# Mutating a minibinder against a CopG family transcriptional regulator

Target, a CopG family transcriptional regulator from Acidobacteriota: MRGSLILTPPSPRFPEVQVTLRTRNRWAVASAVRQALRRAGKDRREIDLFLAEAMATDDPQALQETCNRWVNLKPLTSN

Starting minibinder: SSEEEEEAREERLSRAIEREIRESIGSDDAEERLRRLIREYVSDPEYAEDLIEVVKHYIRRLRERLRAAQ

Co-folded model of the target and the binder:
């Protein structure tokens, strides 16, 4: 199918979970993702693992990258 | 309410959370104080509980970082 393994970004852990972020506020960002995971029926253990990763840093870019690894973040600029 | 009012409310909540963490990080009741603060600011109980869990994890990670900083 695809032959460019090193150029393919990894899929999010839960690609079926879609989150649209309207703010860069860390509390709101992490809460929105937690809520989406919870509403999607994800295990408490998985949700707590997300929070451990997301709250391990104070860097806003690292937080966004963590969220991108876990869920499908939809940008506001496209459908 | 307007989008401007929503942003201002979120900013006030964010600053209140950060201040409370600074003031209470060394206290055994930090999580209880943050829970009370968040429930006071946030009327949606489901969102409040999600936010409370986020802040609880942050406090725990912050404490781990502070202990490991020797």
């Amino acid at each position: 199918m695809r032959g460019s393994l090193i150029l393919t970004p990894p899929s999010p852990r839960f690609p079926e979970v879609q989150v649209t972020l309207r703010t860069r506020n860390r509390w709101a960002v992490a809460s929105a993702v937690r809520q989406a995971l919870r509403r999607a029926g994800k295990d408490r253990r998985e949700i707590d693992l997300f929070l451990a990763e997301a709250m391990a840093t104070d860097d806003p870019q690292a937080l966004q990258e963590t969220c991108n690894r876990w869920v499908n973040l939809k940008p506001l600029t496209s459908n | 309410s307007s989008e401007e009012e929503e942003e201002a409310r979120e900013e006030r909540l964010s600053r209140a959370i950060e201040r409370e963490i600074r003031e209470s990080i060394g206290s055994d009741d930090a999580e209880e104080r943050l829970r009370r603060l968040i429930r006071e600011y946030v009327s949606d109980p489901e969102y409040a509980e999600d936010l409370i869990e986020v802040v609880k994890h942050y406090i725990r990670r912050l404490r781990e970082r502070l202990r490991a900083a020797q």

All structures, and all verdicts on whether a mutation strengthened, weakened or maintained binding, were computed rather than measured.

## E18->N + D50->E + V54->R + H57->S

Binder E18, in helix 1, lay against target W27. In helix 3, D50 formed salt bridges with target R34 and R38, V54 touched target W27, A30, S31 and M55, and H57 met target L51. The variant scored far below the starting design, which remained the baseline.

The binder docked differently: N18 hydrogen-bonded to target W27, R54 lay against target A52 and M55, and E50 and S57 made no lasting contact. Arginine may have been too large for the valine's site, but no mutation was isolated.

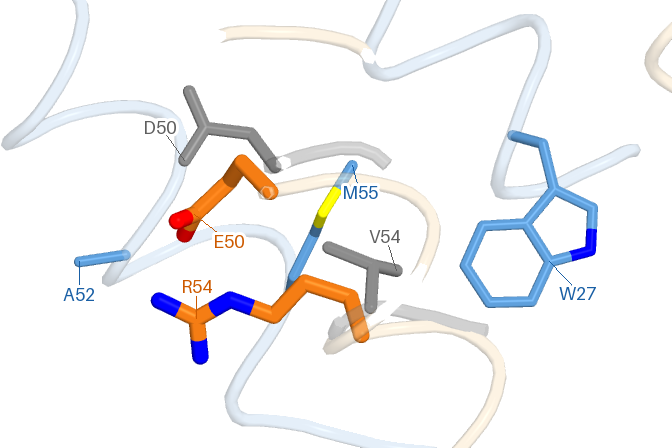
V54->R and D50->E with target W27, A52 and M55 in blue, old side chains in gray and new in orange, the old binder overlaid on the new pose. Throughout, dashed lines are the polar contacts of just the one model drawn; some don't hold up in repeat predictions, and the text doesn't count them.

## E46->F + L51->P + E53->D + V55->A

In binder helix 3, E46 paired with target R38 and R39, E53 met target R34 and R44, and L51 and V55 rested against target W27. The modelled interface deteriorated sharply.

No reliable binding arrangement emerged. Possible causes included lost salt bridges, a helix disturbed by proline and thinner packing around the tryptophan.

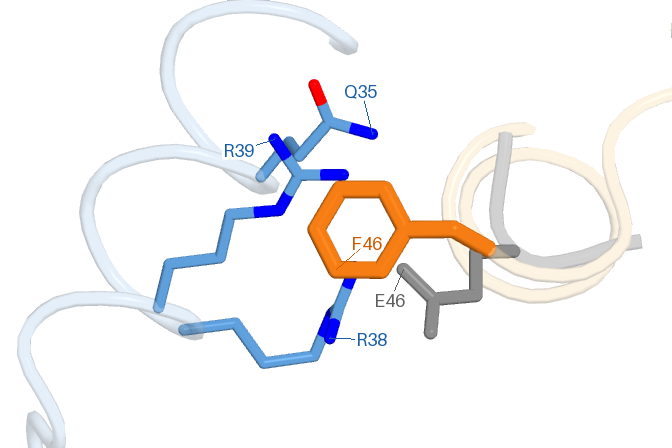
E46->F overlaid on the baseline pose, with target Q35, R38 and R39.

## L51->I + E53->D + Y58->L + R61->Y

Binder L51 touched target W27, E53 met target R34 and R44, and R61 lay against target M55. Binder Y58 contacted target R26, W27 and M55 and hydrogen-bonded to target D58. This combination fell far below the baseline.

The binder could not be placed with confidence. Reshaping so much of helix 3 probably spoiled its fit, though the individual effects were inseparable.

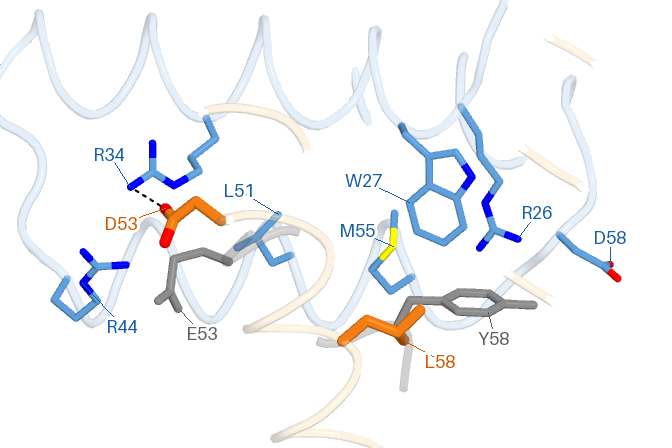
Y58->L and E53->D with target R26, W27, R34, R44, L51, M55 and D58.

## V54->P

Binder V54 sat in the middle of helix 3's contact face, against target W27, A30, S31 and M55. With proline there, the modelled interface improved, and this variant became the baseline.

P54 touched target A30, S31, L51 and M55. In helix 1, binder E7 gained hydrogen bonds to target T23 and the R24 backbone, while binder S14, E46 and Y47 lost contacts with target N25, R39 and S31, respectively. Proline lacks a backbone amide hydrogen and often bends helices, so it may have reseated the binder in a way that brought helix 1 toward the target loop.

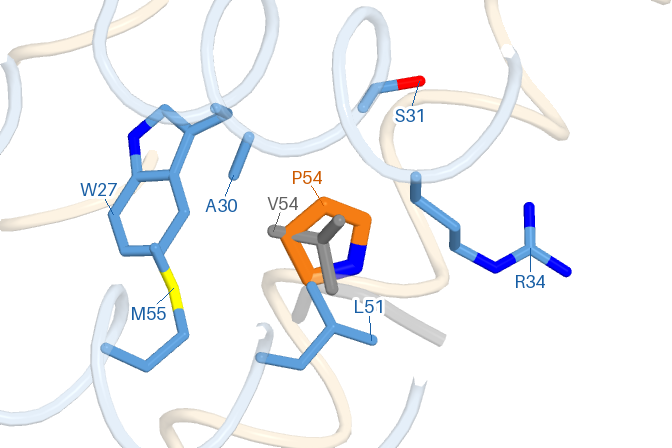
V54->P with target W27, A30, S31, R34, L51 and M55.

## E10->A + L51->F + H57->R + Y58->T

Binder E10 touched target T23 and hydrogen-bonded to target N25. Binder L51 met target W27 and A28, H57 met target L51, and Y58 spanned target R26, W27, M55 and D58. The result was a large drop below the baseline.

No dependable complex was predicted. Removing a loop hydrogen bond while altering the packing around target W27 may have loosened both contacting helices.

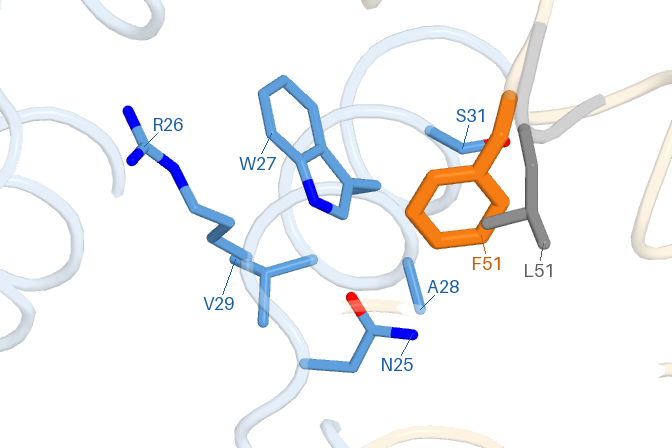
L51->F overlaid on the baseline pose, with target N25, R26, W27, A28, V29 and S31.

## E11->Q

Binder E11, in helix 1, had no persistent target partner. Its neutral counterpart scored about level with the baseline and was not kept.

Q11 only grazed target R24 and N25. Binder E7 gained packing against target R24, and binder R61 left target A52. Charge at this peripheral position seemed to matter little.

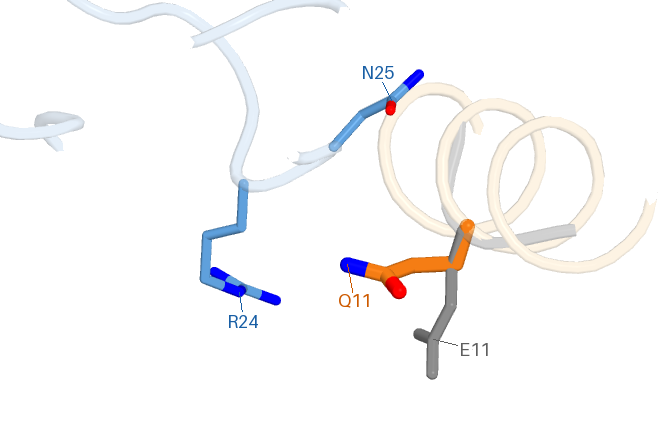
E11->Q with target R24 and N25.

## Y47->F + L51->W + P54->V + Y58->K

Binder Y47 brushed target N25 and A28, and binder L51 touched target W27 and A28. P54 sat against target A30, S31, L51 and M55, while Y58 reached target R26, W27, M55 and D58. The modelled interface deteriorated.

F47 met target S31, A32 and Q35, W51 and V54 both touched target W27 and S31, and K58 formed a salt bridge with target D58. Despite further gains elsewhere, binder E7 lost its hold on the target loop. That hold had arrived with proline, so restoring valine plausibly contributed.

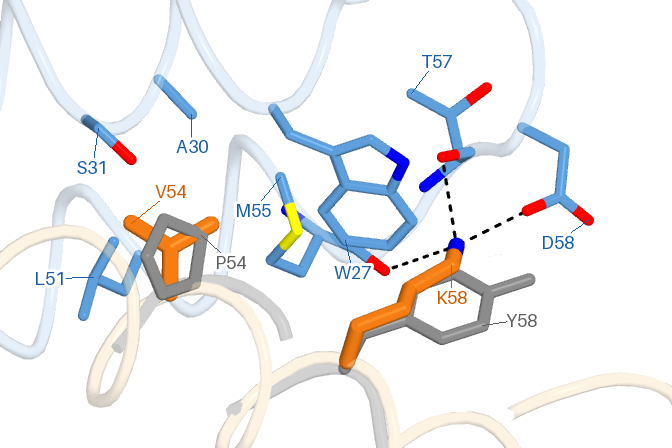
P54->V and Y58->K with target W27, A30, S31, L51, M55, T57 and D58.

## Y47->F + L51->Q + V55->Y + Y58->V

Binder Y47 lightly contacted target N25 and A28, while binder L51, V55 and Y58 all bordered target W27. The variant landed far below the baseline.

Its docking was too uncertain to interpret. A polar glutamine and a bulky tyrosine may have suited the tryptophan poorly, although the other mutations could also have been responsible.

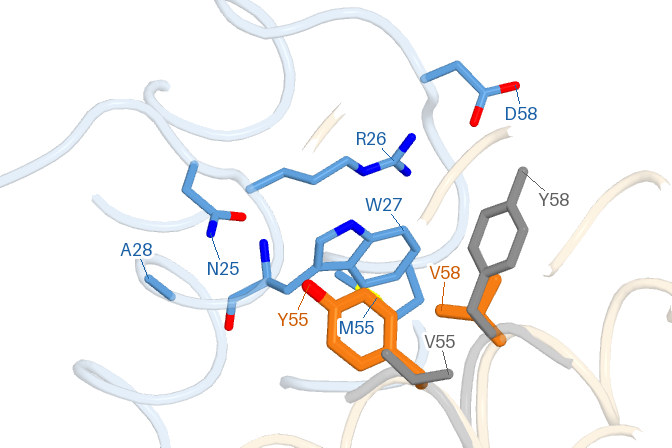
Y58->V and V55->Y overlaid on the baseline pose, with target N25, R26, W27, A28, M55 and D58.

## Y58->K

Binder Y58 leaned on target R26, W27 and M55 and hydrogen-bonded to target D58. Lysine left the modelled interface about as good as before, and the baseline stood.

K58 still touched target W27 and M55, hydrogen-bonded to the M55 backbone and formed a salt bridge with target D58. It also brought positive charge close to target R26, which may have offset those gains.

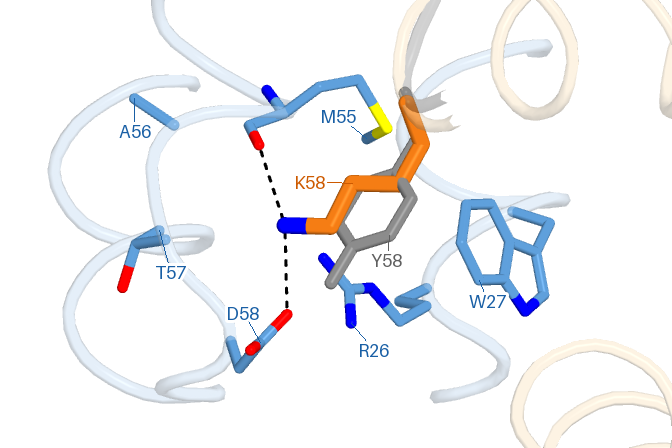
Y58->K with target R26, W27, M55, A56, T57 and D58.

## Y47->F

Binder Y47 made only glancing contact with target N25 and A28. Removing its hydroxyl sent the variant far below the baseline.

No trustworthy pose remained. The tyrosine's sparse contacts did not explain this, and the earlier combination containing F47, W51, V54 and K58 had suffered less, so the effect apparently depended on context.

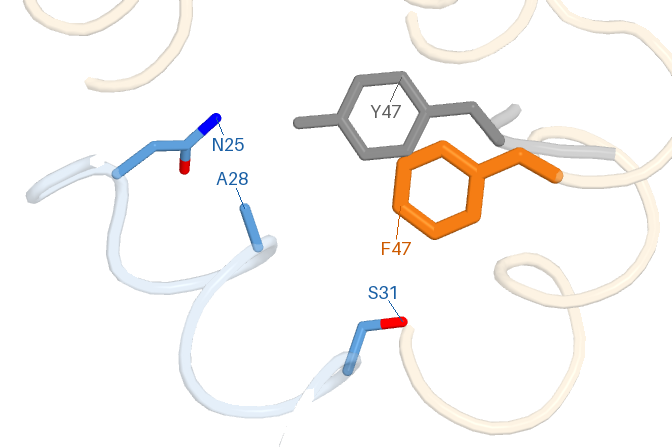
Y47->F overlaid on the baseline pose, with target N25, A28 and S31.

## D50->Q

Binder D50 made a backbone hydrogen bond with target S31, and both touched and hydrogen-bonded to target Q35. With glutamine, the modelled interface deteriorated severely.

The binder shifted, and Q50 hydrogen-bonded to target R34 and D48 instead. Binder D44 and E46 gained salt bridges with target R34, but binder E7 lost its hydrogen bonds to the loop. The longer, neutral side chain may have favored a placement that served helix 1 poorly.

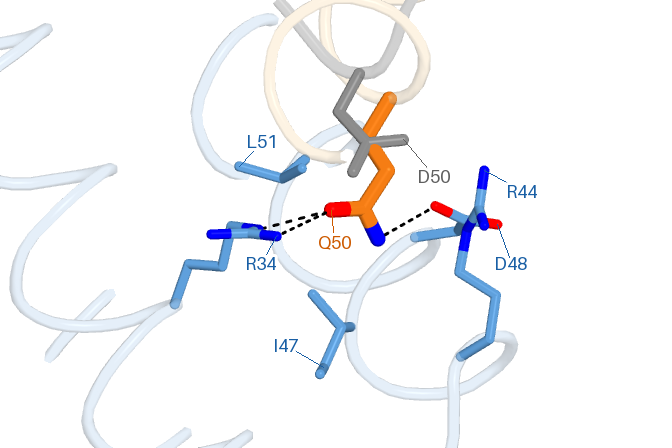
D50->Q with target R34, R44, I47, D48 and L51, the old binder overlaid on the new pose.

## L51->E

Binder L51 nestled against target W27 and A28. Glutamate scored far below the baseline.

The prediction settled on no credible complex. Burying a carboxylate against these nonpolar residues would probably cost its hydration without supplying a charged partner.

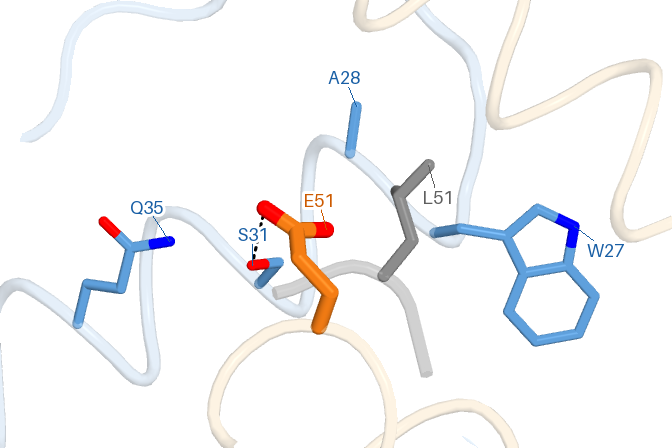
L51->E with target W27, A28, S31 and Q35.

## D50->H

Binder D50 engaged target S31 and Q35 through hydrogen bonds. Histidine caused a large deterioration in the modelled interface.

H50 kept those contacts, yet binder E7 lost target T23 and R24. Since glutamine had also fared badly, negative charge near target R34 and R38 may have mattered, as may aspartate's small size.

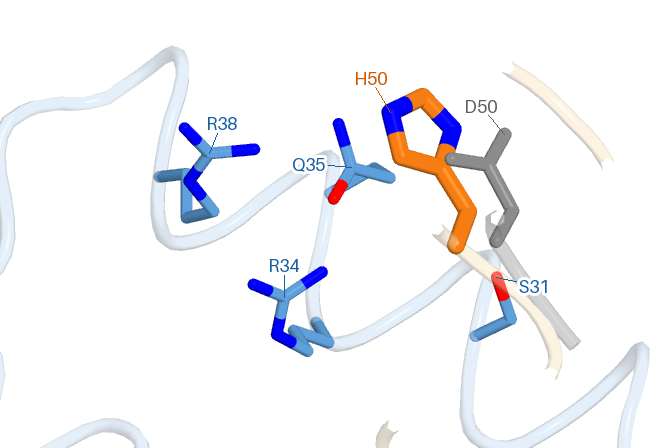
D50->H with target S31, R34, Q35 and R38.

## V55->L

Binder V55 touched target W27 from helix 3. The larger leucine put the variant far below the baseline.

L55 still met the tryptophan, and binder D50 gained a salt bridge with target R34, but binder E7 detached from the loop. The extra carbon may have nudged the packing enough to affect helix 1.

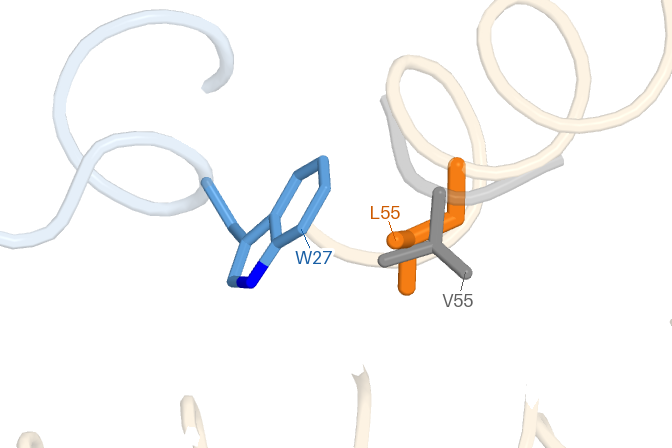
V55->L with target W27.

## I17->V

Binder I17 touched target W27 from helix 1. On shortening it to valine, the modelled interface deteriorated greatly.

V17 retained the contact and binder H57 gained target M55, while binder E7 again lost the loop. Together with V55->L, this suggested a fit around the tryptophan sensitive to a single carbon, though the local contacts did not show why.

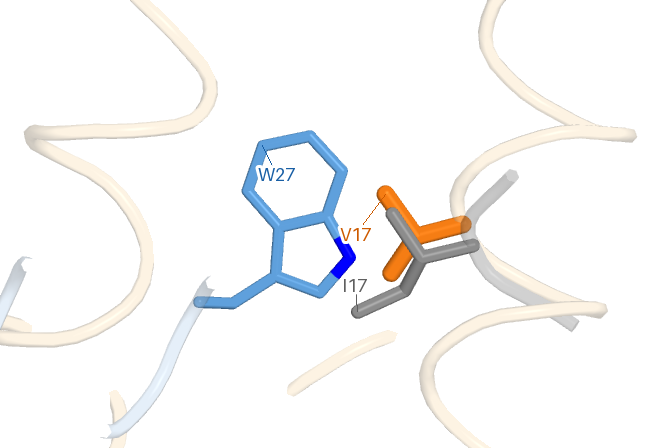
I17->V with target W27.

## E11->Q + E53->Q + Y58->K + R61->I

Binder E11 had no stable partner, E53 lay against target R34, Y58 contacted target R26, W27, M55 and D58, and R61 touched target A52. This variant scored above the baseline and replaced it, carrying P54 forward with all four mutations.

Q11 skimmed target R24, Q53 stayed against target R34, and K58 repeated its earlier contacts, including the salt bridge. I61 covered target A52 and M55, a nonpolar patch suited to isoleucine. E11->Q and Y58->K had each been neutral alone, so the gain may have come from position 53, position 61 or the combination.

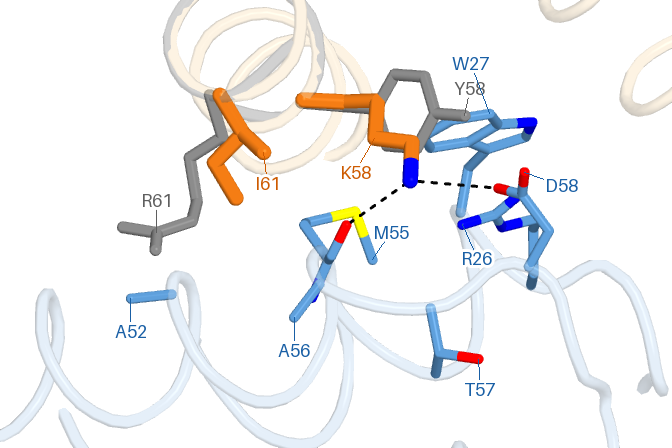
Y58->K and R61->I with target R26, W27, A52, M55, A56, T57 and D58.

## I61->W

Binder I61 rested on target A52 and M55. Tryptophan scored roughly even with the baseline, and isoleucine was retained.

W61 contacted target A56 instead. Binder H57 gained a hydrogen bond to target D48, while binder R65 lost its bond to the target A56 backbone. These exchanges appeared to cancel.

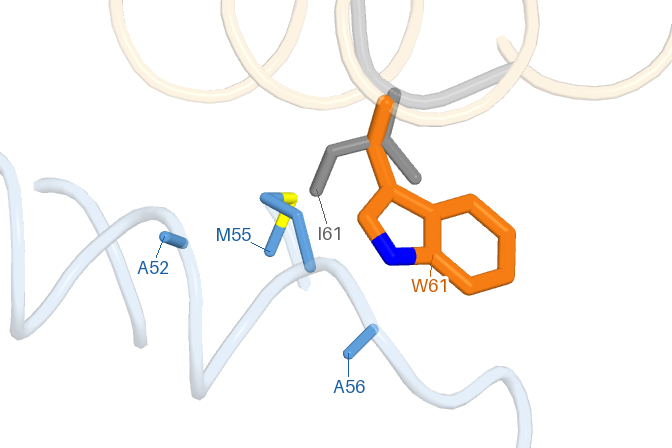
I61->W with target A52, M55 and A56.

## E11->Q + E53->Q + V54->P + Y58->K + R61->I

The best design carried these five mutations. It scored far above the start, with a confidently predicted interface.

Final sequence: SSEEEEEAREQRLSRAIEREIRESIGSDDAEERLRRLIREYVSDPEYAEDLIQPVKHKIRILRERLRAAQ

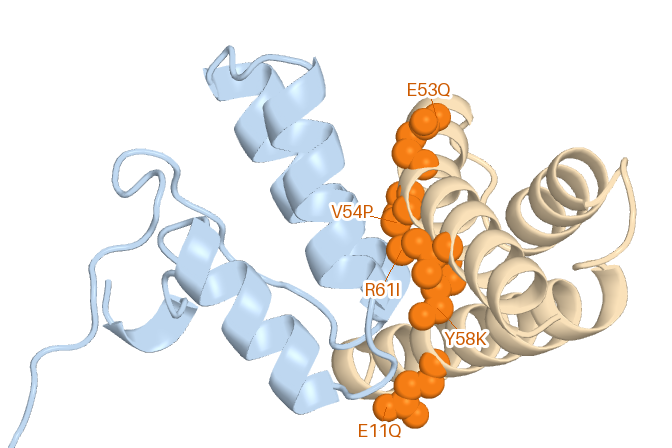
The whole final complex, with the target pale blue, the binder pale orange and side chains that differ from the start as orange spheres.

The predictions favored a closely fitted nonpolar cradle for target W27, built from binder I17, I21, L51, P54 and V55, with proline preferred to valine at 54. They also favored polar side chains at binder 7 and 10, whose glutamates engaged the target loop from R22 to N25. Loss of the E7 contacts repeatedly accompanied poorer variants.

Along binder helix 3, the preferred residues were aspartate at 50, beside target S31 and Q35, and tyrosine at 47, which hydrogen-bonded to target R22 in the final model. Binder 58 accepted tyrosine or lysine, both able to lie along target W27 and M55 and offer a polar tip to target D58. Binder 61 accepted nonpolar isoleucine or tryptophan.

The predictions argued against resizing binder I17 or V55, placing negative charge at 51, replacing D50 with a larger neutral residue, or removing the hydroxyl of Y47, however conservative some of those mutations looked.